Target, a MerR family transcriptional regulator from Actinomycetes (possibly a single domain of it): MGEGRLTIGELVARTGVGHRLLRHYEEQGLLAPERTAGGHRLYDPSAVEAVRRIRMLLDAGLPTRVIRQVVPCFDDAGARIDACVAGVLQAHVAALQQRMSDLAAQRSLALQLLPA

Starting antibody Fv, with each chain numbered sequentially: VH: DVQLQESGPSLVKPSQTLSLTCSVTGDSIRGKAWSWIRKFPGNRLEYMGYVYNPAITHYNPSLKSRISITRDTSKNQYYLDLNSVTTEDTATYYCANLRGEYWGQGTLVTVSA VL: DIVLTQSPATLSVTPGNSVSLSCRASQSINKNLHWYQQKSHESPRLLIKYASESLSGIPSRFSGSGSGTDFTLSINSVETEDFGMYFCQQRFNPNSTFGGGTKLEIK

Here is the predicted structure of the unmutated complex.
């Protein structure tokens, strides 16, 4: 039963996410590893899936404070985002749709300024 | 066989802090979110919040200035602290995992002078 | 806050008959609606997750349906052990809420 806690190097190996980026996630409050007596980071095995989920949400453009609300609610399998914060994701999609509309309007105005 | 058990005082005086412990056996609390829920007289349930790790918590906005939910992974326990209680905080308090699959048996806490 | 309104408040039924319990959300919550049973002096017990998904160990006479704002818990052929309180819960956002409950009692 994969019960062993992971060092940061083991987490890098399992996720493909570099050491510096994992420490950045910790600084952003997205990960909270425990520390050994010697000060080394230890991660629960579930951190592998948590890192994958964090990357997906960052790639989708969610700000860190929103990601912190979503991460605890993922299904164990990681295939399902509708657990306890689907509304947060819906709001983000709506904001993206609005931004796309704004950018299209800006582009149209800029095109009108070009010489014929 | 995941089991949750609440412990703490059954009587708290107004203005004091209500402090409860949830002991989890049969699984580690690491990497999962853990909740507190209370049931008032009259069968109304209120979700109080959850802890996932020290950086990731959620608190019901109605309680946000008074509530703290923390954990200790070495003891496999998590905790509720509710400050400045009044008689309106009298309820049965439950610990449960976020998805509601496992619940403690509940503990009645009475706030009375 | 997302308000969940359960109806009826009390439902009297003769064992062997079938019943439906209603939960209505104040806004769309897609399928993020979960049903619990709570008998006297017991903790809540999860019956149905995500509006319609069954759980191991829950009798097949319990089923759920709905999406968006209107949700139903159905109990086919109610048994005497089914009497008690039923609550719906949304987990659509982190500020989860419960309905006011439906009491299922013997007629």
């Amino acid at each position: 039963m994969g019960e062993g806690r992971l060092t940061i190097g083991e987490l890098v190996a399992r996720t493909g996410v570099g050491h510096r980026l994992l420490r950045h996630y910790e600084e952003q409050g997205l990960l909270a590893p425990e520390r050994t007596a010697g000060g080394h980071r230890l991660y629960d095995p579930s951190a592998v899936e948590a890192v994958r989920r964090i990357r997906m949400l960052l790639d989708a453009g969610l700000p860190t404070r929103v990601i912190r609300q979503v991460v605890p609610c993922f299904d164990d399998a990681g295939a399902r985002i509708d657990a306890c914060v689907a509304g947060v994701l819906q709001a983000h999609v709506a904001a993206l749709q609005q931004r796309m509309s704004d950018l299209a309007a800006q582009r149209s105005l800029a095109l009108q300024l070009l010489p014929a | 066989d995941v089991q949750l058990q609440e412990s703490g005082p059954s009587l708290v005086k107004p203005s004091q802090t209500l402090s409860l412990t949830c002991s989890v056996t049969g699984d580690s609390i690491r990497g999962k979110a853990w909740s507190w829920i209370r049931k008032f007289p009259g069968n109304r349930l209120e979700y109080m919040g959850y802890v996932y790790n020290p950086a990731i918590t959620h608190y019901n906005p109605s309680l946000k200035s008074r509530i703290s939910i923390t954990r200790d992974t070495s003891k496999n326990q998590y905790y509720l602290d509710l400050n400045s209680v009044t008689t309106e905080d009298t309820a049965t308090y439950y610990c449960a995992n976020l998805r509601g699959e496992y619940w403690g048996q509940g503990t009645l806490v009475t706030v009375s002078a | 806050d997302i308000v969940l309104t359960q109806s009826p408040a009390t439902l009297s039924v003769t064992p062997g008959n079938s019943v439906s319990l209603s939960c209505r959300a104040s806004q769309s919550i897609n399928k993020n609606l979960h049903w619990y049973q709570q008998k006297s002096h017991e903790s809540p017990r999860l019956l149905i997750k995500y509006a319609s998904e069954s759980l191991s160990g829950i009798p097949s006479r319990f089923s759920g349906s709905g999406s968006g704002t209107d949700f139903t818990l159905s109990i086919n052929s109610v048994e005497t052990e089914d009497f008690g309180m039923y609550f719906c819960q949304q987990r659509f956002n982190p500020n989860s809420t419960f309905g006011g409950g439906t009491k299922l009692e013997i007629k």

The site combined helical surface with neighbouring loops. The heavy chain lay against target Val71, Pro72 and Cys73 and reached across to Gly29, Ala32, Glu34 and Asp44, while the light chain mainly covered the stretch from Arg80 to Gln90. Every structure and effect described here came from a structural model and remains an unverified prediction. Each variant was built on the best design so far, the incumbent, and compared with it.

The first variant, heavy-chain Y52S, replaced a CDR-H2 tyrosine that rested against target Val71 and Pro72. With this mutation, predicted binding weakened sharply, and the starting design remained the incumbent. The model could no longer place the binder with confidence. An aromatic ring offers a broad face to valine and proline, and serine was probably too small and polar to cover them.

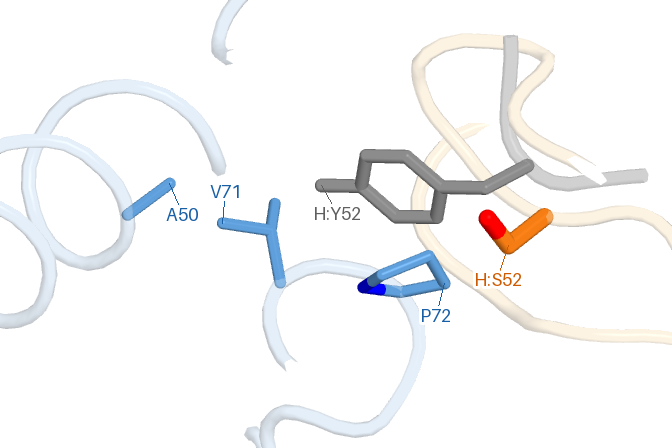
Heavy-chain Y52S near target Ala50, Val71 and Pro72, with the old side chain in gray, the new one in orange and target residues in blue. The close-ups each come from a single predicted structure, whose polar contacts are dashed; a bond that most other predictions lack is treated as absent in the text.

Heavy-chain R30L altered a CDR-H1 arginine that formed a salt bridge with target Glu34, touched Asp44 and sat near the like charge of Arg5. The outcome was no real change in predicted binding, and the mutation was dropped. Leucine kept only the Asp44 contact. Either the salt bridge was worth little, or relief from the repulsion offset its loss.

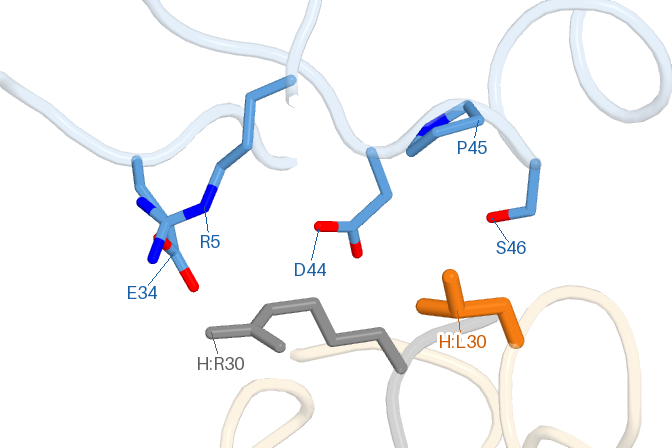
Heavy-chain R30L beside target Arg5, Glu34 and Asp44.

Light-chain N32W changed a CDR-L1 asparagine that hydrogen-bonded to the backbone of target Ala83. Bearing this substitution, the binder was predicted to bind more strongly, and it became the incumbent. Tryptophan gave up the hydrogen bond but lay against both Ala83 and Ala86. Such small side chains leave room for a large ring, and burying their nonpolar surface likely repaid the lost bond.

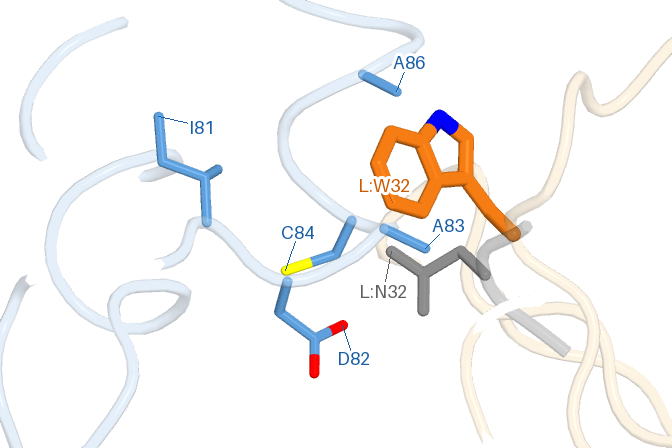
Light-chain N32W among target Asp82, Ala83, Cys84 and Ala86.

Light-chain F92D replaced a CDR-L3 phenylalanine that contacted target Ala86, Gly87 and Gln90 and made a backbone-to-backbone hydrogen bond with Gly87. The variant was expected to bind about equally well and was not kept. Aspartate lost the packing but retained the backbone bond, which may have mattered more than the ring. New contacts could also have compensated, including a hydrogen bond from light-chain Trp32 to target Gln90 and a salt bridge from heavy-chain Arg99 to target Asp76.

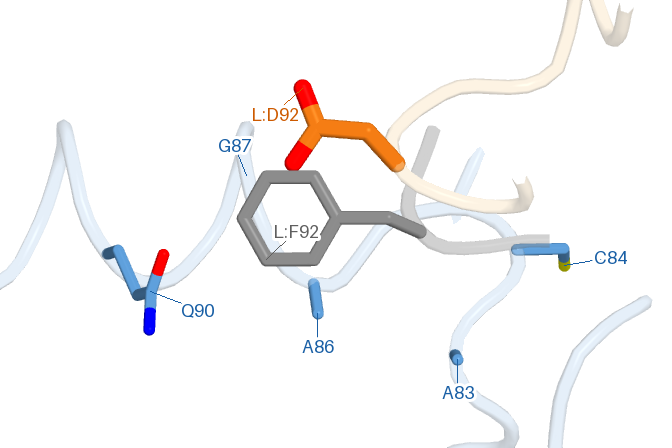
Light-chain F92D beside target Ala86, Gly87 and Gln90.

One variant combined light-chain W32N, N93P and P94I. Trp32 had covered target Ala83 and Ala86, while Asn93 and Pro94 in CDR-L3 only grazed Cys84. With these mutations, modelled binding weakened, and the incumbent stood. The binder shifted: Pro93 met target Val70 and Ile94 met Gln69, but Asn32 scarcely reached the target, and light-chain Phe92 lost its backbone bond to Gly87. Removing the tryptophan plausibly contributed, given its earlier benefit, though the effect of moving the proline could not be separated out.

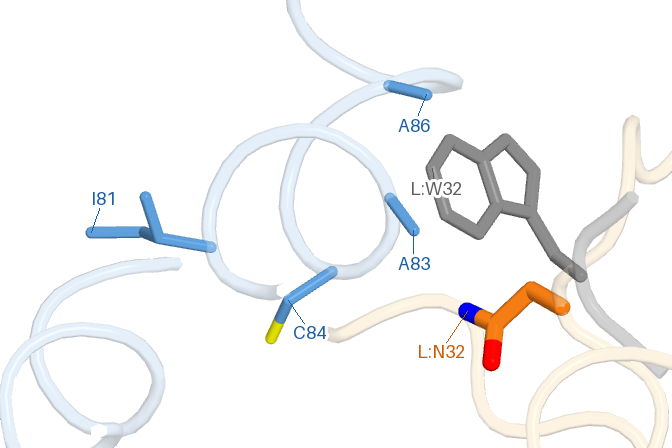
Light-chain W32N near target Ala83, Cys84 and Ala86.

Heavy-chain Y52R put arginine in place of the tyrosine lying on target Val71 and Pro72. The outcome was a large loss of predicted binding, and the variant was discarded. As with serine, no reliable binding pose emerged. Since both a short and a long polar side chain fared badly, this patch probably needed the tyrosine's flat, largely nonpolar ring.

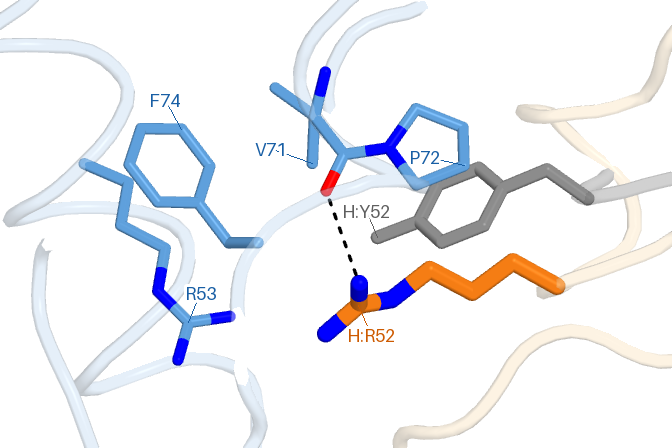
Heavy-chain Y52R near target Arg53, Val71, Pro72 and Phe74.

Heavy-chain R99K changed a CDR-H3 arginine that, in the incumbent, hydrogen-bonded to the backbone of target Phe74 and leaned on Asp75. Bearing lysine, the binder had essentially unchanged predicted strength, so arginine stayed. Lysine formed salt bridges with target Asp76 and Asp82 instead, while the bridge from heavy-chain Arg30 to target Glu34 disappeared. This acidic loop seemed to offer alternative polar partners of similar value.

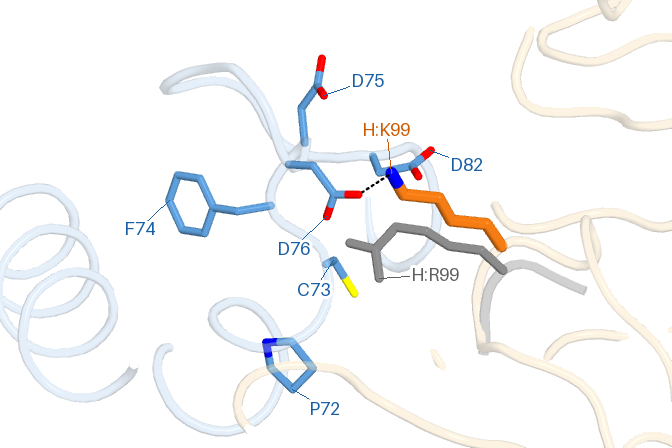
Heavy-chain R99K beside target Phe74, Asp75, Asp76 and Asp82.

Heavy-chain R30M returned to the arginine that paired with target Glu34 and touched Asp44. The model expected this variant to bind about as well as the incumbent, which was retained. Like leucine, methionine kept the Asp44 contact without a salt bridge, again suggesting that positive charge was dispensable here.

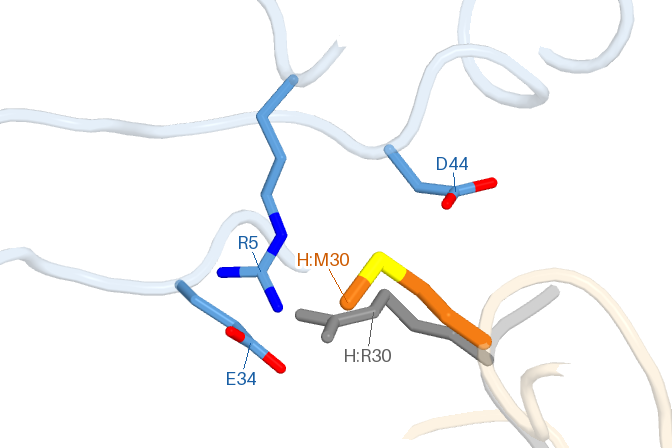
Heavy-chain R30M beside target Arg5, Glu34 and Asp44.

Heavy-chain R30K swapped the same Glu34-paired arginine for another basic residue. With lysine, predicted binding held steady, and the incumbent was unchanged. The salt bridge moved to target Asp44, and elsewhere heavy-chain Ala55 and Arg99 gained polar contacts with target Arg68 and Asp76. Charged and nonpolar residues had now performed alike at heavy-chain position 30, perhaps because water competes well for ion pairs at the edge of an interface.

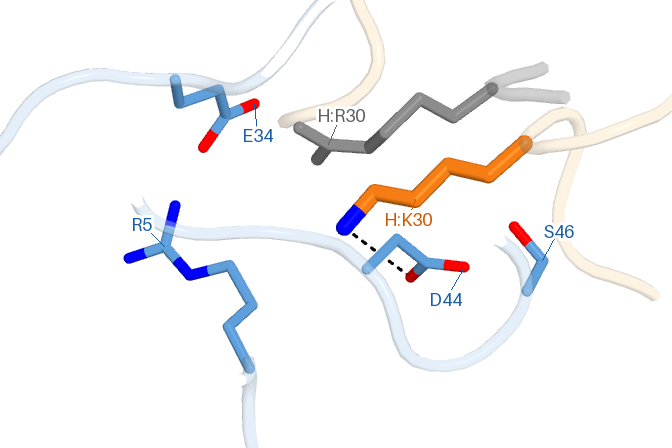
Heavy-chain R30K beside target Glu34, Asp44 and Ser46.

Heavy-chain I56Y enlarged a CDR-H2 isoleucine that sat against target Arg68 and Pro72. The outcome was a loss of computed binding, so isoleucine was retained. Tyrosine touched Leu30, Arg68, Val71 and Pro72 and hydrogen-bonded to the Leu30 backbone. The bridge from heavy-chain Arg30 to target Glu34 broke, but that had been tolerated before. The contacts therefore did not explain the loss, although the larger ring may have strained the fit.

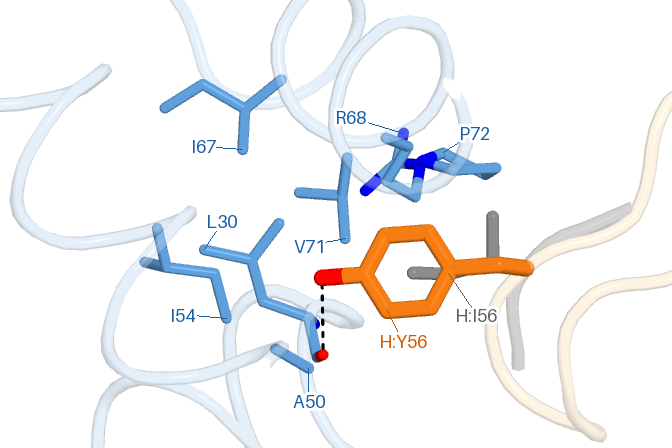
Heavy-chain I56Y among target Leu30, Arg68, Val71 and Pro72, with the old binder laid onto the new pose.

Light-chain F92M revisited the phenylalanine resting on target Ala86, Gly87 and Gln90. Bearing methionine, the binder was predicted to bind with much the same strength, and the mutation was set aside. Methionine's packing was limited to Gly87, and heavy-chain Arg99 gained a salt bridge with target Asp76. The backbone bond to Gly87 survived, as it had with aspartate, supporting the idea that this position worked mainly through its backbone.

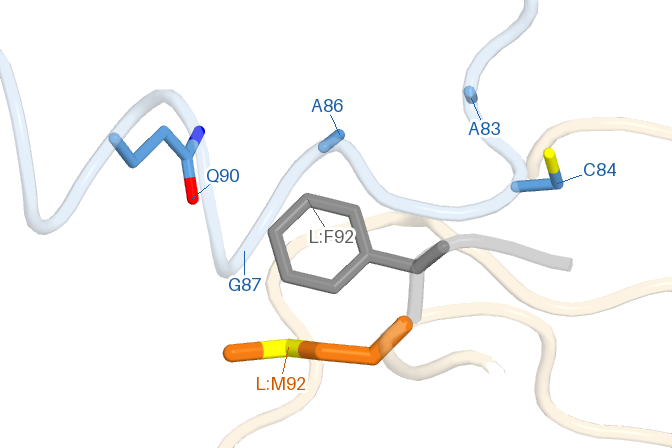
Light-chain F92M beside target Ala86, Gly87 and Gln90.

Heavy-chain R30S and R99H were made together with light-chain Y50I. Arg30 had contacted target Glu34 and Asp44, Arg99 had engaged Phe74 and Asp75, and Tyr50 in CDR-L2 only brushed Asp82 and Ala83. This variant was expected to bind better and became the incumbent.

Ser30 still touched target Asp44, and Ile50 made only faint contact with Asp82. His99 kept the hydrogen bond to the Phe74 backbone while fitting against Cys73 and Asp82. Heavy-chain Ala33 and Pro54 gained contacts with target Pro72 and Ala32, respectively, and the heavy-chain Ala55 backbone bonded to Arg68. The shorter side chains may have let the heavy chain settle closer, but no single mutation could be credited.

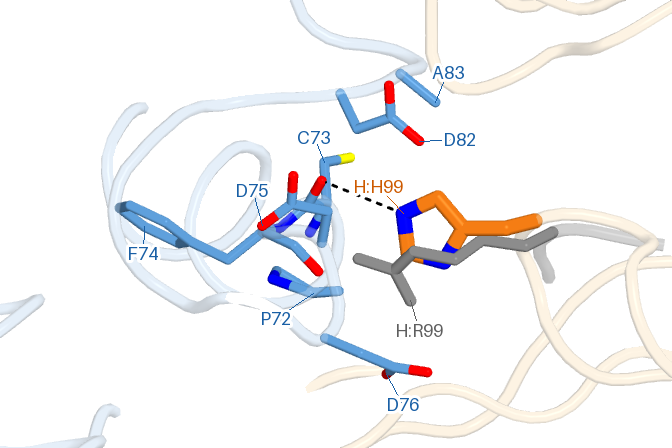
Heavy-chain R99H beside target Cys73, Phe74, Asp75 and Asp82.

Heavy-chain A55L lengthened a CDR-H2 alanine that touched target Gly29 and hydrogen-bonded through its backbone to Arg68. With leucine, modelled binding held steady, and alanine stayed. Leucine preserved both interactions and also reached target Ala32. There was apparently room for it, but the added contact may have been too superficial to help.

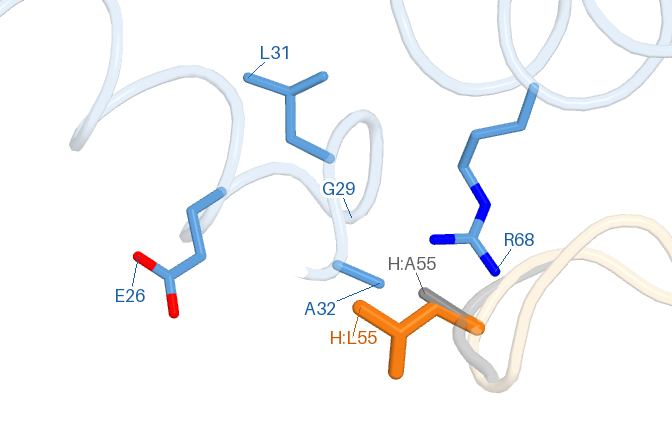
Heavy-chain A55L near target Gly29, Ala32 and Arg68.

Light-chain R91G removed a CDR-L3 side chain that lay on target Ala83 and Cys84, at a position whose backbone also bonded to that of Cys84. The outcome was no real change in predicted binding, and the mutation was not adopted. Glycine maintained the backbone bond, and light-chain Trp32 picked up a contact with target Asp82. As at the neighbouring position, the backbone seemed more important than the side chain.

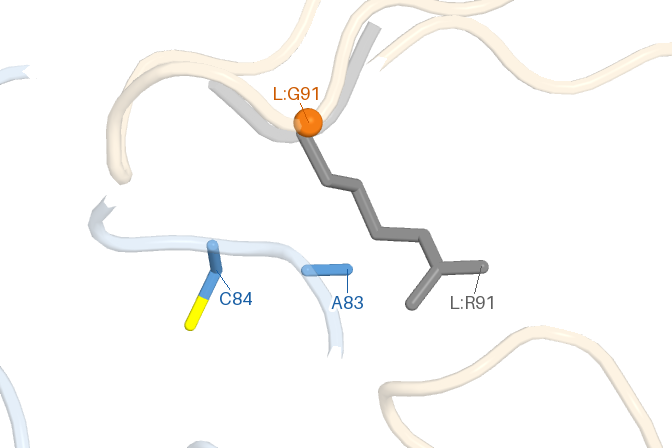
Light-chain R91G beside target Ala83 and Cys84.

Heavy-chain L98R introduced a charge into CDR-H3, where leucine nestled against target Pro72 and Cys73. Bearing this substitution, the binder was predicted to bind less strongly, so leucine was kept. Arginine contacted Cys84 instead. Despite some new packing elsewhere, heavy-chain His99 lost its hydrogen bond to target Phe74, and heavy-chain Thr73 lost its bond to target Glu34. A long, charged side chain probably suited this nonpolar spot poorly and disturbed the surrounding fit.

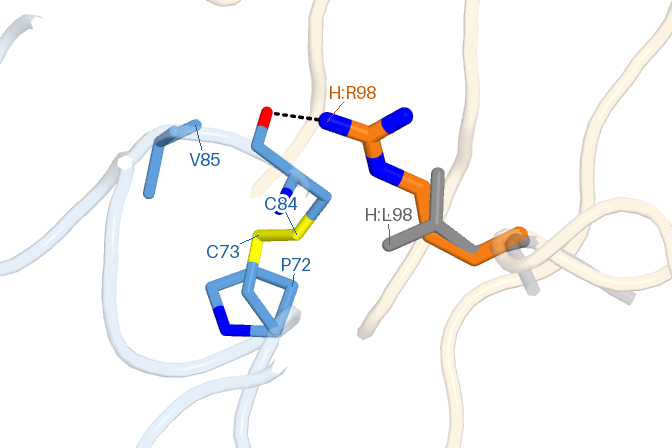
Heavy-chain L98R among target Pro72, Cys73, Cys84 and Val85.

Heavy-chain K32D reversed the charge of a CDR-H1 lysine in glancing contact with target Asp76. The variant was expected to bind worse and was rejected. Aspartate found no stable partner, and the adjacent heavy-chain Ala33 came away from target Pro72. Repulsion from the acidic loop was a likely cause, since charges act even without close contact.

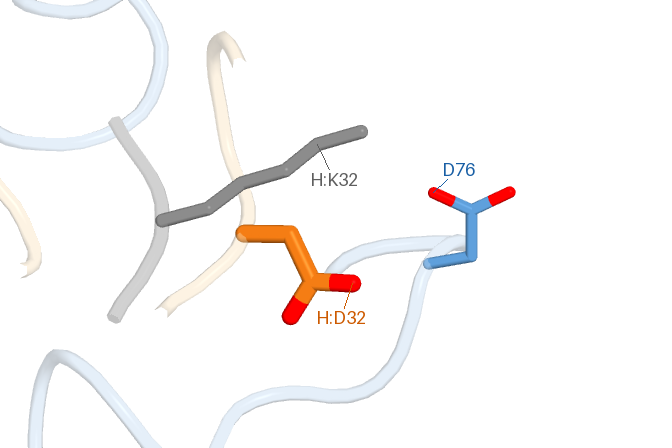
Heavy-chain K32D near target Asp76.

Heavy-chain G31N added a side chain to a CDR-H1 glycine whose backbone hydrogen-bonded to target Ser46. With asparagine, predicted binding improved, and this variant became the incumbent. Asn31 hydrogen-bonded to Ser46 and packed against both Ser46 and Ala50. Heavy-chain Ser28 and Asn53 gained hydrogen bonds to target Asp44 and the Gly29 backbone, respectively, although heavy-chain Pro54 left target Ala32. The small amide probably filled an empty space against the helix while satisfying its serine hydroxyl.

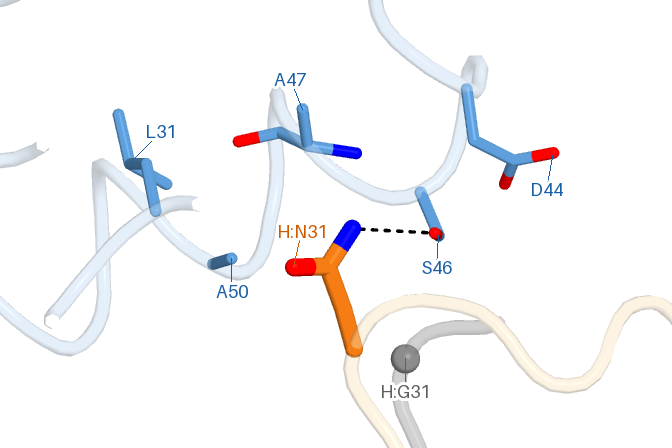
Heavy-chain G31N beside target Asp44, Ser46 and Ala50.

That variant was the best overall, with a confidently modelled interface and far better predicted binding than the start. It carried heavy-chain R30S, G31N and R99H and light-chain N32W and Y50I.

Final design: VH: DVQLQESGPSLVKPSQTLSLTCSVTGDSISNKAWSWIRKFPGNRLEYMGYVYNPAITHYNPSLKSRISITRDTSKNQYYLDLNSVTTEDTATYYCANLHGEYWGQGTLVTVSA VL: DIVLTQSPATLSVTPGNSVSLSCRASQSINKWLHWYQQKSHESPRLLIKIASESLSGIPSRFSGSGSGTDFTLSINSVETEDFGMYFCQQRFNPNSTFGGGTKLEIK

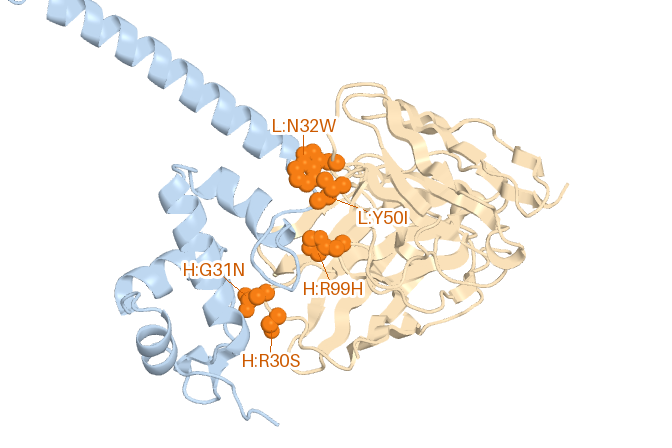
The whole final complex, with the target in pale blue, the binder in pale orange and side chains that differ from the start as orange spheres.

The predictions favored, above all, nonpolar cover for target Val71, Pro72 and Cys73, supplied by the ring of heavy-chain Tyr52 and the aliphatic side chains of heavy-chain Ile56 and Leu98. They also favored a large aromatic at light-chain 32, over target Ala83 and Ala86, and a small amide at heavy-chain 31, against target Ser46 and Ala50. The target's acidic loop accepted arginine, lysine or histidine at heavy-chain 99, with histidine's own contribution unresolved.

Light-chain positions 91 and 92 tolerated very different side chains while their backbone bonds to target Cys84 and Gly87 held. Heavy-chain 30 and 55 were also permissive, and rearranging salt bridges brought no predicted gain by itself. The model argued against serine or arginine at heavy-chain 52, arginine at heavy-chain 98, a bulky ring at heavy-chain 56, and a negative charge at heavy-chain 32, facing target Asp76.